Scientist: The target is the UPF0102 protein DC011_03305, from the Bacteroidota/Chlorobiota group, and the binder is a 92-residue minibinder.

Target sequence: MTTKQELGAIGEATAADYLVDKGWTLLEQNYHFEKSEVDLVAYDGFCIVFVEVKTRQSTEFGYPDEGLSDGQLRRIQKAGAAWIYERKMDPSPTRVDLIGIVMDPGSDLPPVIEHLEGVDR

Starting binder: MSKKEAIKEANKEINKASWRGDYEKLRSLLISSITEVIEEVEDEELRKEFEKLLKKVKKFSEKDMKKKKKKRVKIVYKTAYLFIRLINLLSQ

Backbone model:
Amino acid sequence: MTTKQELGAIGEATAADYLVDKGWTLLEQNYHFEKSEVDLVAYDGFCIVFVEVKTRQSTEFGYPDEGLSDGQLRRIQKAGAAWIYERKMDPSPTRVDLIGIVMDPGSDLPPVIEHLEGVDR
Amino acid sequence: MSKKEAIKEANKEINKASWRGDYEKLRSLLISSITEVIEEVEDEELRKEFEKLLKKVKKFSEKDMKKKKKKRVKIVYKTAYLFIRLINLLSQ
């Protein structure tokens, strides 16, 4: 019995594990600035990457074809800019990525992960 | 294992230790990995940056790693950043 809130948290942890296994550096988790937020902040060796994680159970039809709405993107970029300022990070290019995860927490099946890089383009 | 691959592997283990909260291992990996690369860095400016970072890490205790998340993350980020710069120089 998994709530939407619990599913989201599991999905974010899954995305973080995925990025670390790729050799990325995790810089932040669940950063909030005013009414905006960034699920994960990471460094891929070139860009500081602001990551949105969307998690769904397999009971939905098809794999969701998810872009970010203009509003979602603006909120992520606002929180990302605030994060860079607050942390006084060295200059690096930035990017916004989307990680889609389909999983059933009670299943032995591995999660399905789709990583869309540069959705802010 | 090549020098570049060893640096990439060290960075991956550092990031894993940081993410998993194994701060004793994190501190140990940071100190050992940075100490090893300093001897191999030919670029004077990059070597100085590694030396400055190593001094900072040595002053940053395991308890500091646990308590001071912002500083811990900046140390891990700076390590990755300098390792990538070194890998790029080794690729020339």

Where do they meet?

Colleague: The binder's first helix lies against target V20, D21, T25 and L26. Its fifth covers target L27, Y43 and M89, near charged E28 and R87. All structures and outcomes here are computed, so real binding may differ.

Scientist: The first trial is Y77V+K78D. Binder Y77 packs against target L27, Y43 and M89 and hydrogen-bonds to S92, while K78 pairs with target D90. Does this undermine what the starting design does well?

Colleague: Yes, predicted binding weakens and the pose shifts. Of those partners, valine keeps only L27, and aspartate loses the salt bridge. Either loss could matter.

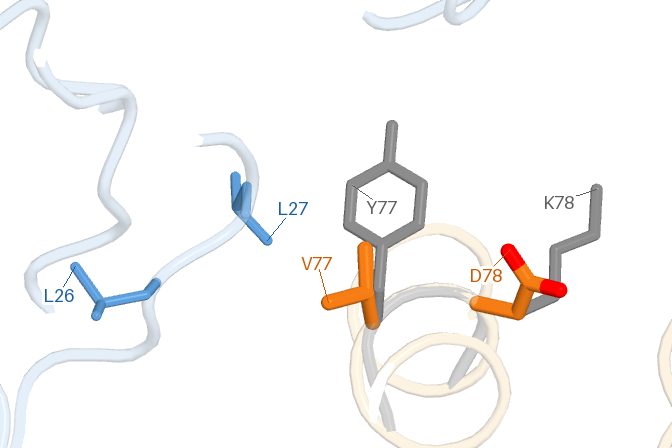
Y77V+K78D near target L26 and L27, with the old binder overlaid on the new pose, old side chains gray, new ones orange and target residues blue. Here and below, any dashes link polar atoms that lie close in one sampled model; the discussion ignores those that don't recur across predictions.

Scientist: Tell me whether S18L affects binding. Binder S18 has no steady target contact.

Colleague: It seems to: modelled binding weakens. Leucine only grazes target L26, and neighboring contacts rearrange, perhaps to accommodate its bulk.

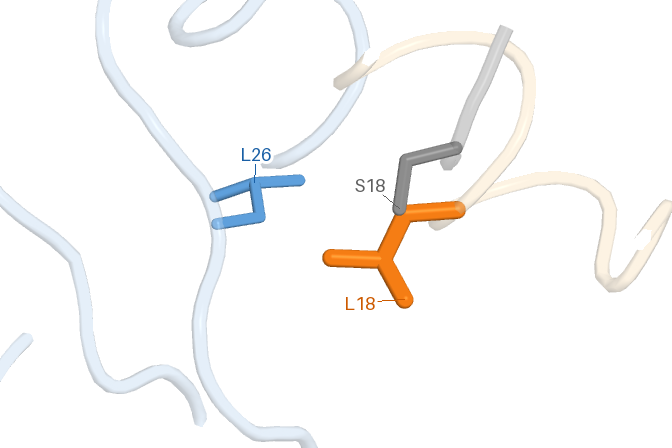
S18L beside target L26.

Scientist: Binder N15 hydrogen-bonds to target T25, K74 bonds to target R87's backbone, K78 pairs with target D90, and A80 rests on target Y43. Weaker or stronger with N15D+K74A+K78R+A80T?

Colleague: Much weaker, as predicted. No reliable pose emerges, so there are no contacts to single out a cause.

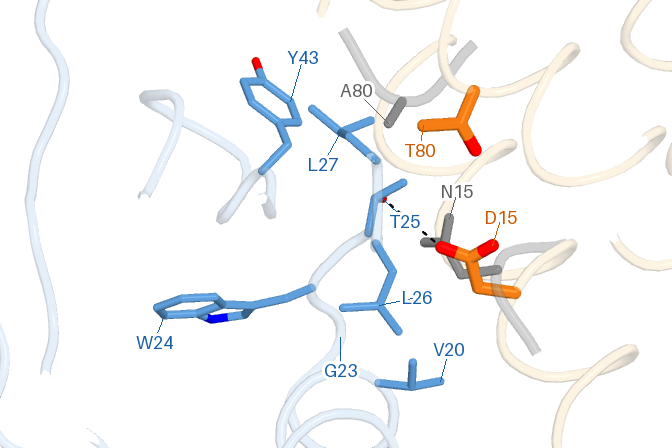
N15D and A80T near target T25 and Y43.

Scientist: Does K16M+V73I+Y77W+K78R reduce affinity? Binder K16 touches target V20, V73 touches target L27, and Y77 and K78 sit as before.

Colleague: Yes, predicted affinity falls. The new residues keep most partners, but tryptophan lacks the bond to target S92, and the first helix loses hydrogen bonds to target D17, D21 and T25. The larger ring may unsettle the fit.

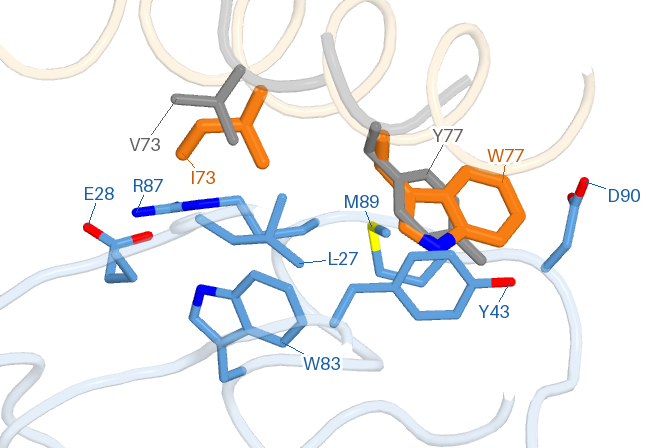
Y77W and V73I among target L27, Y43 and M89.

Scientist: Does K16R+Y77L undermine the working design? It replaces the lysine on target V20 and the tyrosine spanning target L27, Y43 and M89.

Colleague: Yes, expected binding drops sharply, with no dependable pose. Losing the broad ring is a plausible cause, though this pair cannot establish it.

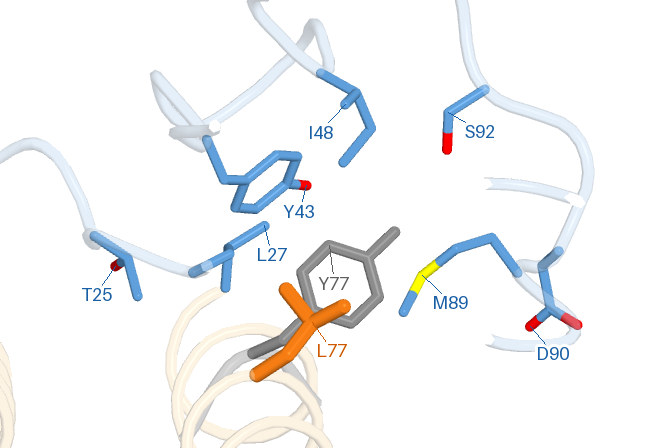
Y77L near target L27, Y43 and M89.

Scientist: Tell me whether K4I+I84T affects binding. Binder K4 makes no steady target contact, and I84 lies against target G45.

Colleague: Predicted binding improves greatly, and this becomes the working design. Threonine still touches G45 and isoleucine stays off the target, so the contacts don't explain the gain.

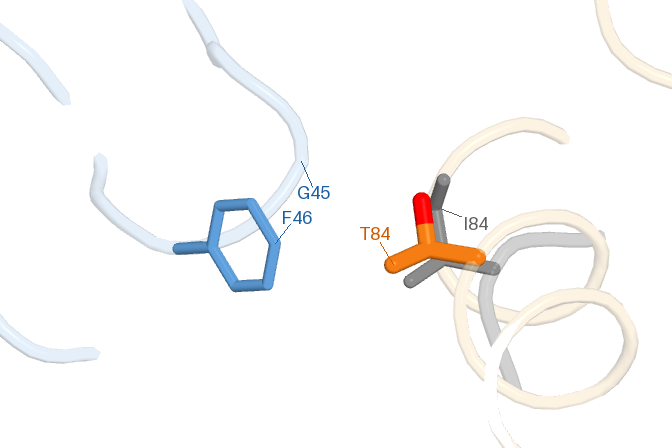
I84T beside target G45 and F46.

Scientist: Next is N15S+K16R+E36D+K70E. Binder N15 bonds to target W24 and T25, K16 touches target V20, E36 is off the interface, and K70 sits against positive target R87. Weaker or stronger?

Colleague: Stronger in the prediction, so all four carry forward. Serine bonds to target L26's backbone, arginine adds a salt bridge to target D21, glutamate pairs with target K88, and D36 touches no target residue. Better charge matching may help, but no substitution is isolated.

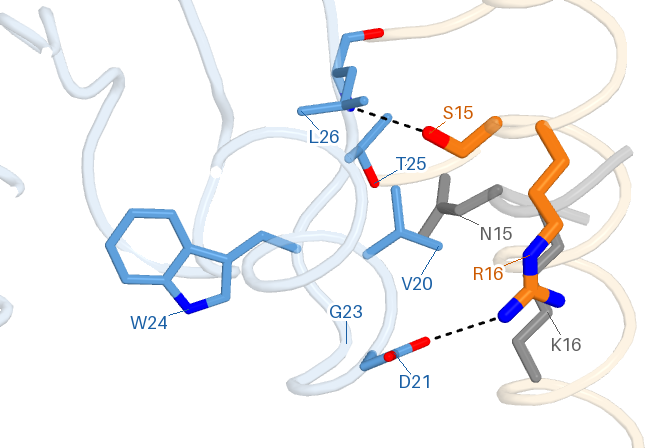
N15S and K16R near target V20, D21, T25 and L26.

Scientist: Does W19S+K69Y+K74W+T84F reduce affinity? Binder W19 covers target A16, L26, Q29 and L40, K69 pairs with target E28, K74 bonds to target K88's backbone, and T84 touches target G45.

Colleague: Yes, computed affinity falls steeply. Tyrosine and phenylalanine find packing partners, but the salt bridge and backbone bond vanish, and serine hardly reaches the target. The added rings apparently cannot compensate.

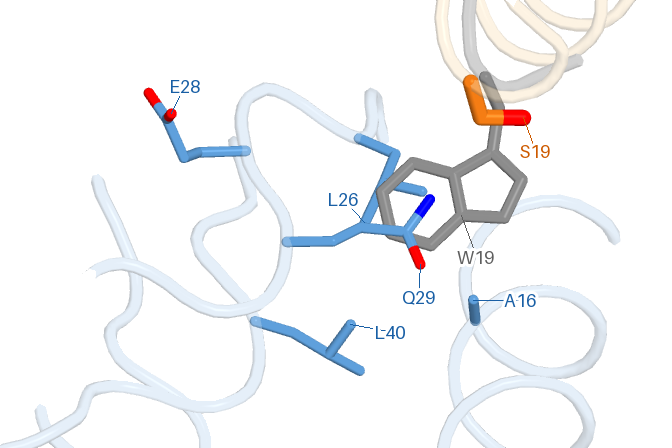
W19S near target L26 and Q29.

Scientist: Does K74I alone, replacing the lysine bonded to target K88's backbone, undermine the working design?

Colleague: Yes, modelled binding weakens. Isoleucine merely brushes target R87 and M89, and binder E70 loses its salt bridge too. This edge probably suits a long side chain that donates hydrogen bonds.

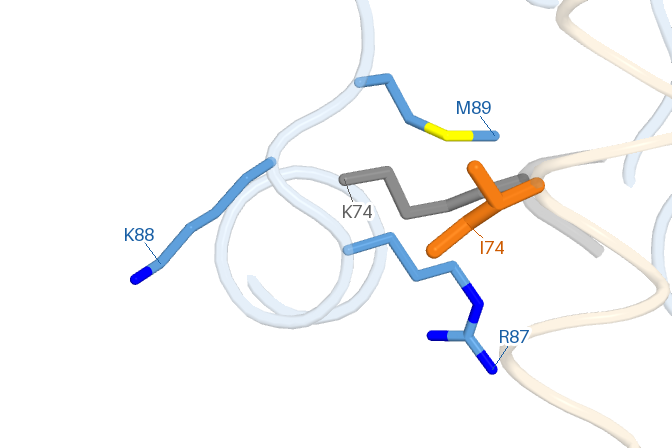
K74I beside target R87, K88 and M89.

Scientist: Tell me whether K12R+Y77K affects binding. Binder K12 touches target V20 and bonds to D21's backbone, while Y77 now contacts target L27, Y43, I48 and M89.

Colleague: It is predicted to weaken it. Arginine loses the backbone bond. Lysine keeps all four partners and bonds to target S92, but a flexible, charged chain may suit that hydrophobic patch less well than a ring.

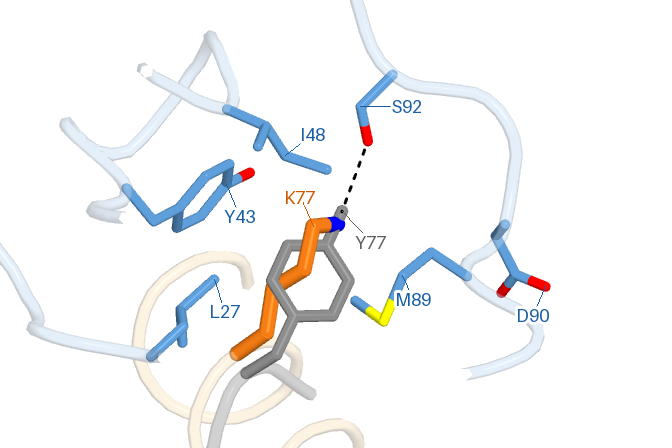
Y77K among target L27, Y43, I48 and M89.

Scientist: Weaker or stronger with just Y77I, on that same patch?

Colleague: Far weaker, by prediction. Isoleucine keeps target L27, Y43 and M89 but misses I48, and binder S15 and A80 stop packing on target T25. Hydrophobicity alone seems insufficient; tyrosine's reach and flat shape probably matter.

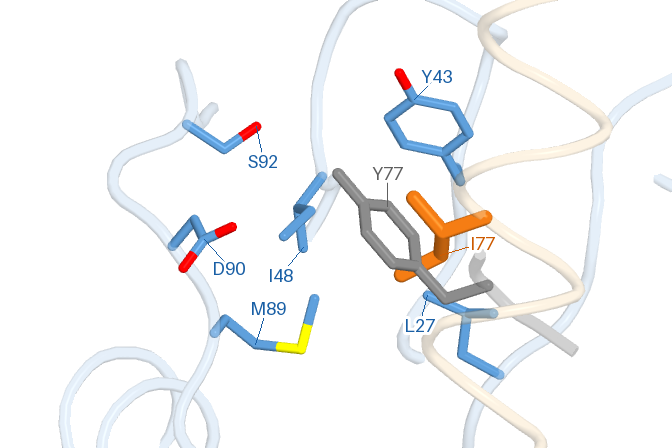
Y77I with target L27, Y43, I48 and M89.

Scientist: Does K12R+S15W+R16L+E70H reduce affinity? Binder K12 and S15 bond to the target backbone at D21 and L26, while R16 and E70 pair with target D21 and K88.

Colleague: Yes, expected affinity drops greatly. Tryptophan spreads over target V20, T25 and L26, but all four polar links go, and residues 12 and 16 lose steady contact. The big ring may push its neighbors away.

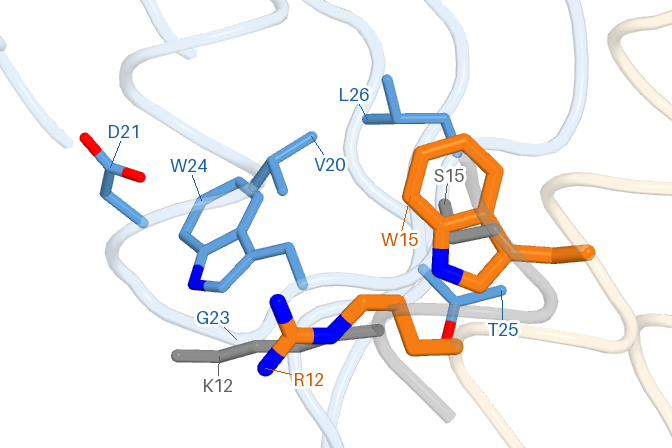
S15W and K12R near target V20, D21 and T25.

Scientist: Does V73I+V76E undermine the working design? Binder V73 packs against target W83 and R87, and V76 skims target T25, L26 and L27.

Colleague: No, it keeps pace in the prediction, and the working design stays. Isoleucine touches target L27 and W83, while glutamate remains peripheral. A similar hydrophobic residue and a marginal position probably leave the fit largely intact.

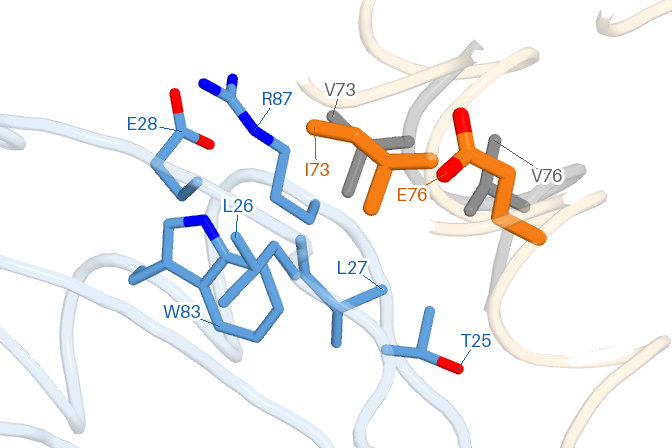
V73I and V76E near target L26, L27 and W83.

Scientist: Tell me whether N11I+V76I+Y77D+K78M affects binding. Binder N11 bonds to target T25, V76 is peripheral, Y77 covers the hydrophobic patch, and K78 now lacks a steady partner.

Colleague: Modelled binding weakens greatly. Aspartate pairs with target R87 and methionine touches target M89, but residue 77 loses target Y43 and I48, and residue 11 loses its hydrogen bond. A salt bridge seems poor compensation.

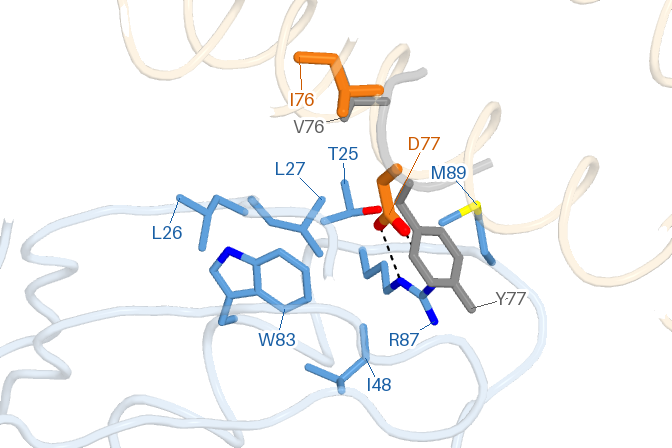
Y77D and V76I near target L27, R87 and M89.

Scientist: Binder W19 lies across target A16, L26, Q29 and L40. Weaker or stronger with W19I?

Colleague: Stronger, the prediction says, and it joins the working design. Isoleucine keeps only L26 and Q29, so added contact isn't the explanation. A compact hydrophobic side chain may simply fit more comfortably.

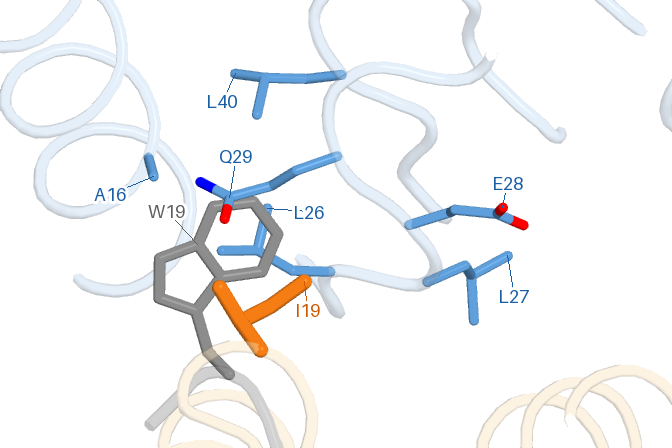
W19I beside target L26 and Q29.

Scientist: Does V73W+Y77I+A80H+T84N reduce affinity? Binder V73 touches target L27 and W83, Y77 covers its patch, A80 meets target T25 and Y43, and T84 meets target G45.

Colleague: Yes, predicted affinity falls sharply. Tryptophan gains contacts, but isoleucine misses target I48 and M89, histidine leaves T25, and asparagine scarcely reaches G45. Binder K69 also loses target E28. Y77I was costly alone, so it probably contributes.

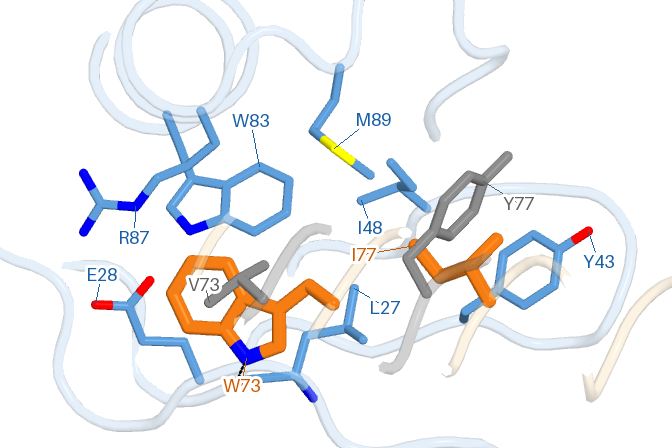
V73W and Y77I near target L27, Y43 and W83.

Scientist: Does E70R undermine the working design? Binder E70 now only packs against target R87.

Colleague: No, computed binding holds about level, and glutamate stays. Arginine packs against target R87 and K88, perhaps offsetting the repulsion from K88. Negative charge doesn't appear essential here.

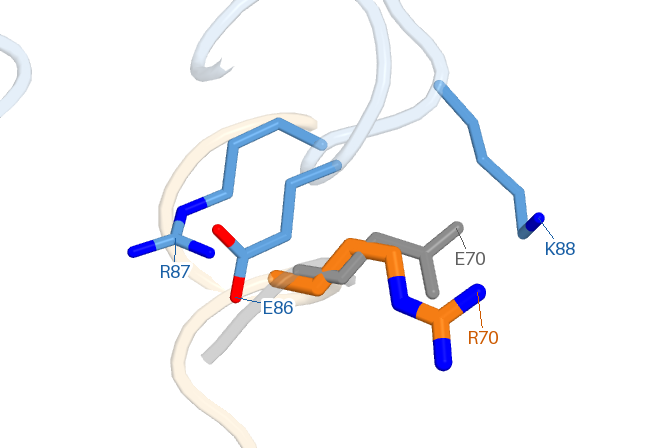
E70R beside target E86, R87 and K88.

Scientist: Which design is best overall?

Colleague: The one carrying K4I+N15S+R16's parent substitution K16R, together with W19I+E36D+K70E+I84T. It is predicted to bind far better than the start, with a confidently modelled interface.

Final binder: MSKIEAIKEANKEISRASIRGDYEKLRSLLISSITDVIEEVEDEELRKEFEKLLKKVKKFSEKDMKKKKEKRVKIVYKTAYLFTRLINLLSQ

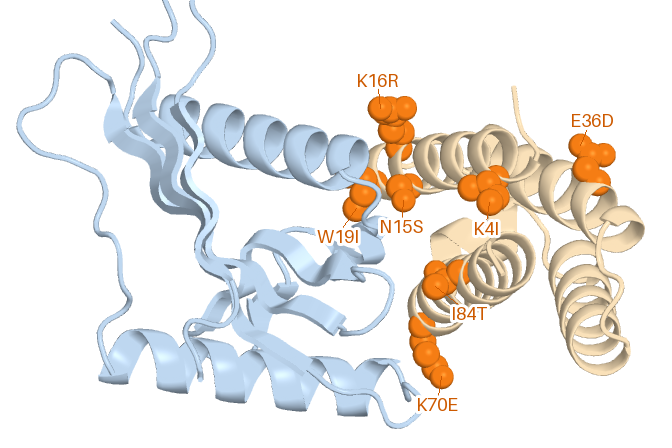
The final complex, with the target pale blue, the binder pale orange and side chains differing from the start as orange spheres.

Scientist: What does this target want from a binder?

Colleague: The predictions favor tyrosine at binder position 77, spanning target L27, Y43, I48 and M89, flanked by modestly sized residues: valine or isoleucine at 73, alanine at 80 and threonine at 84. They prefer isoleucine to tryptophan at 19, and lysine at 74 to bond with the target backbone.

The best design also has serine at 15, arginine at 16 for target D21, lysine at 69 for target E28 and asparagine at 11 for target T25, though none is tested alone. Position 70 tolerates either charge. The predictions advise against replacing Y77, putting leucine at 18, or trading polar links for bulk.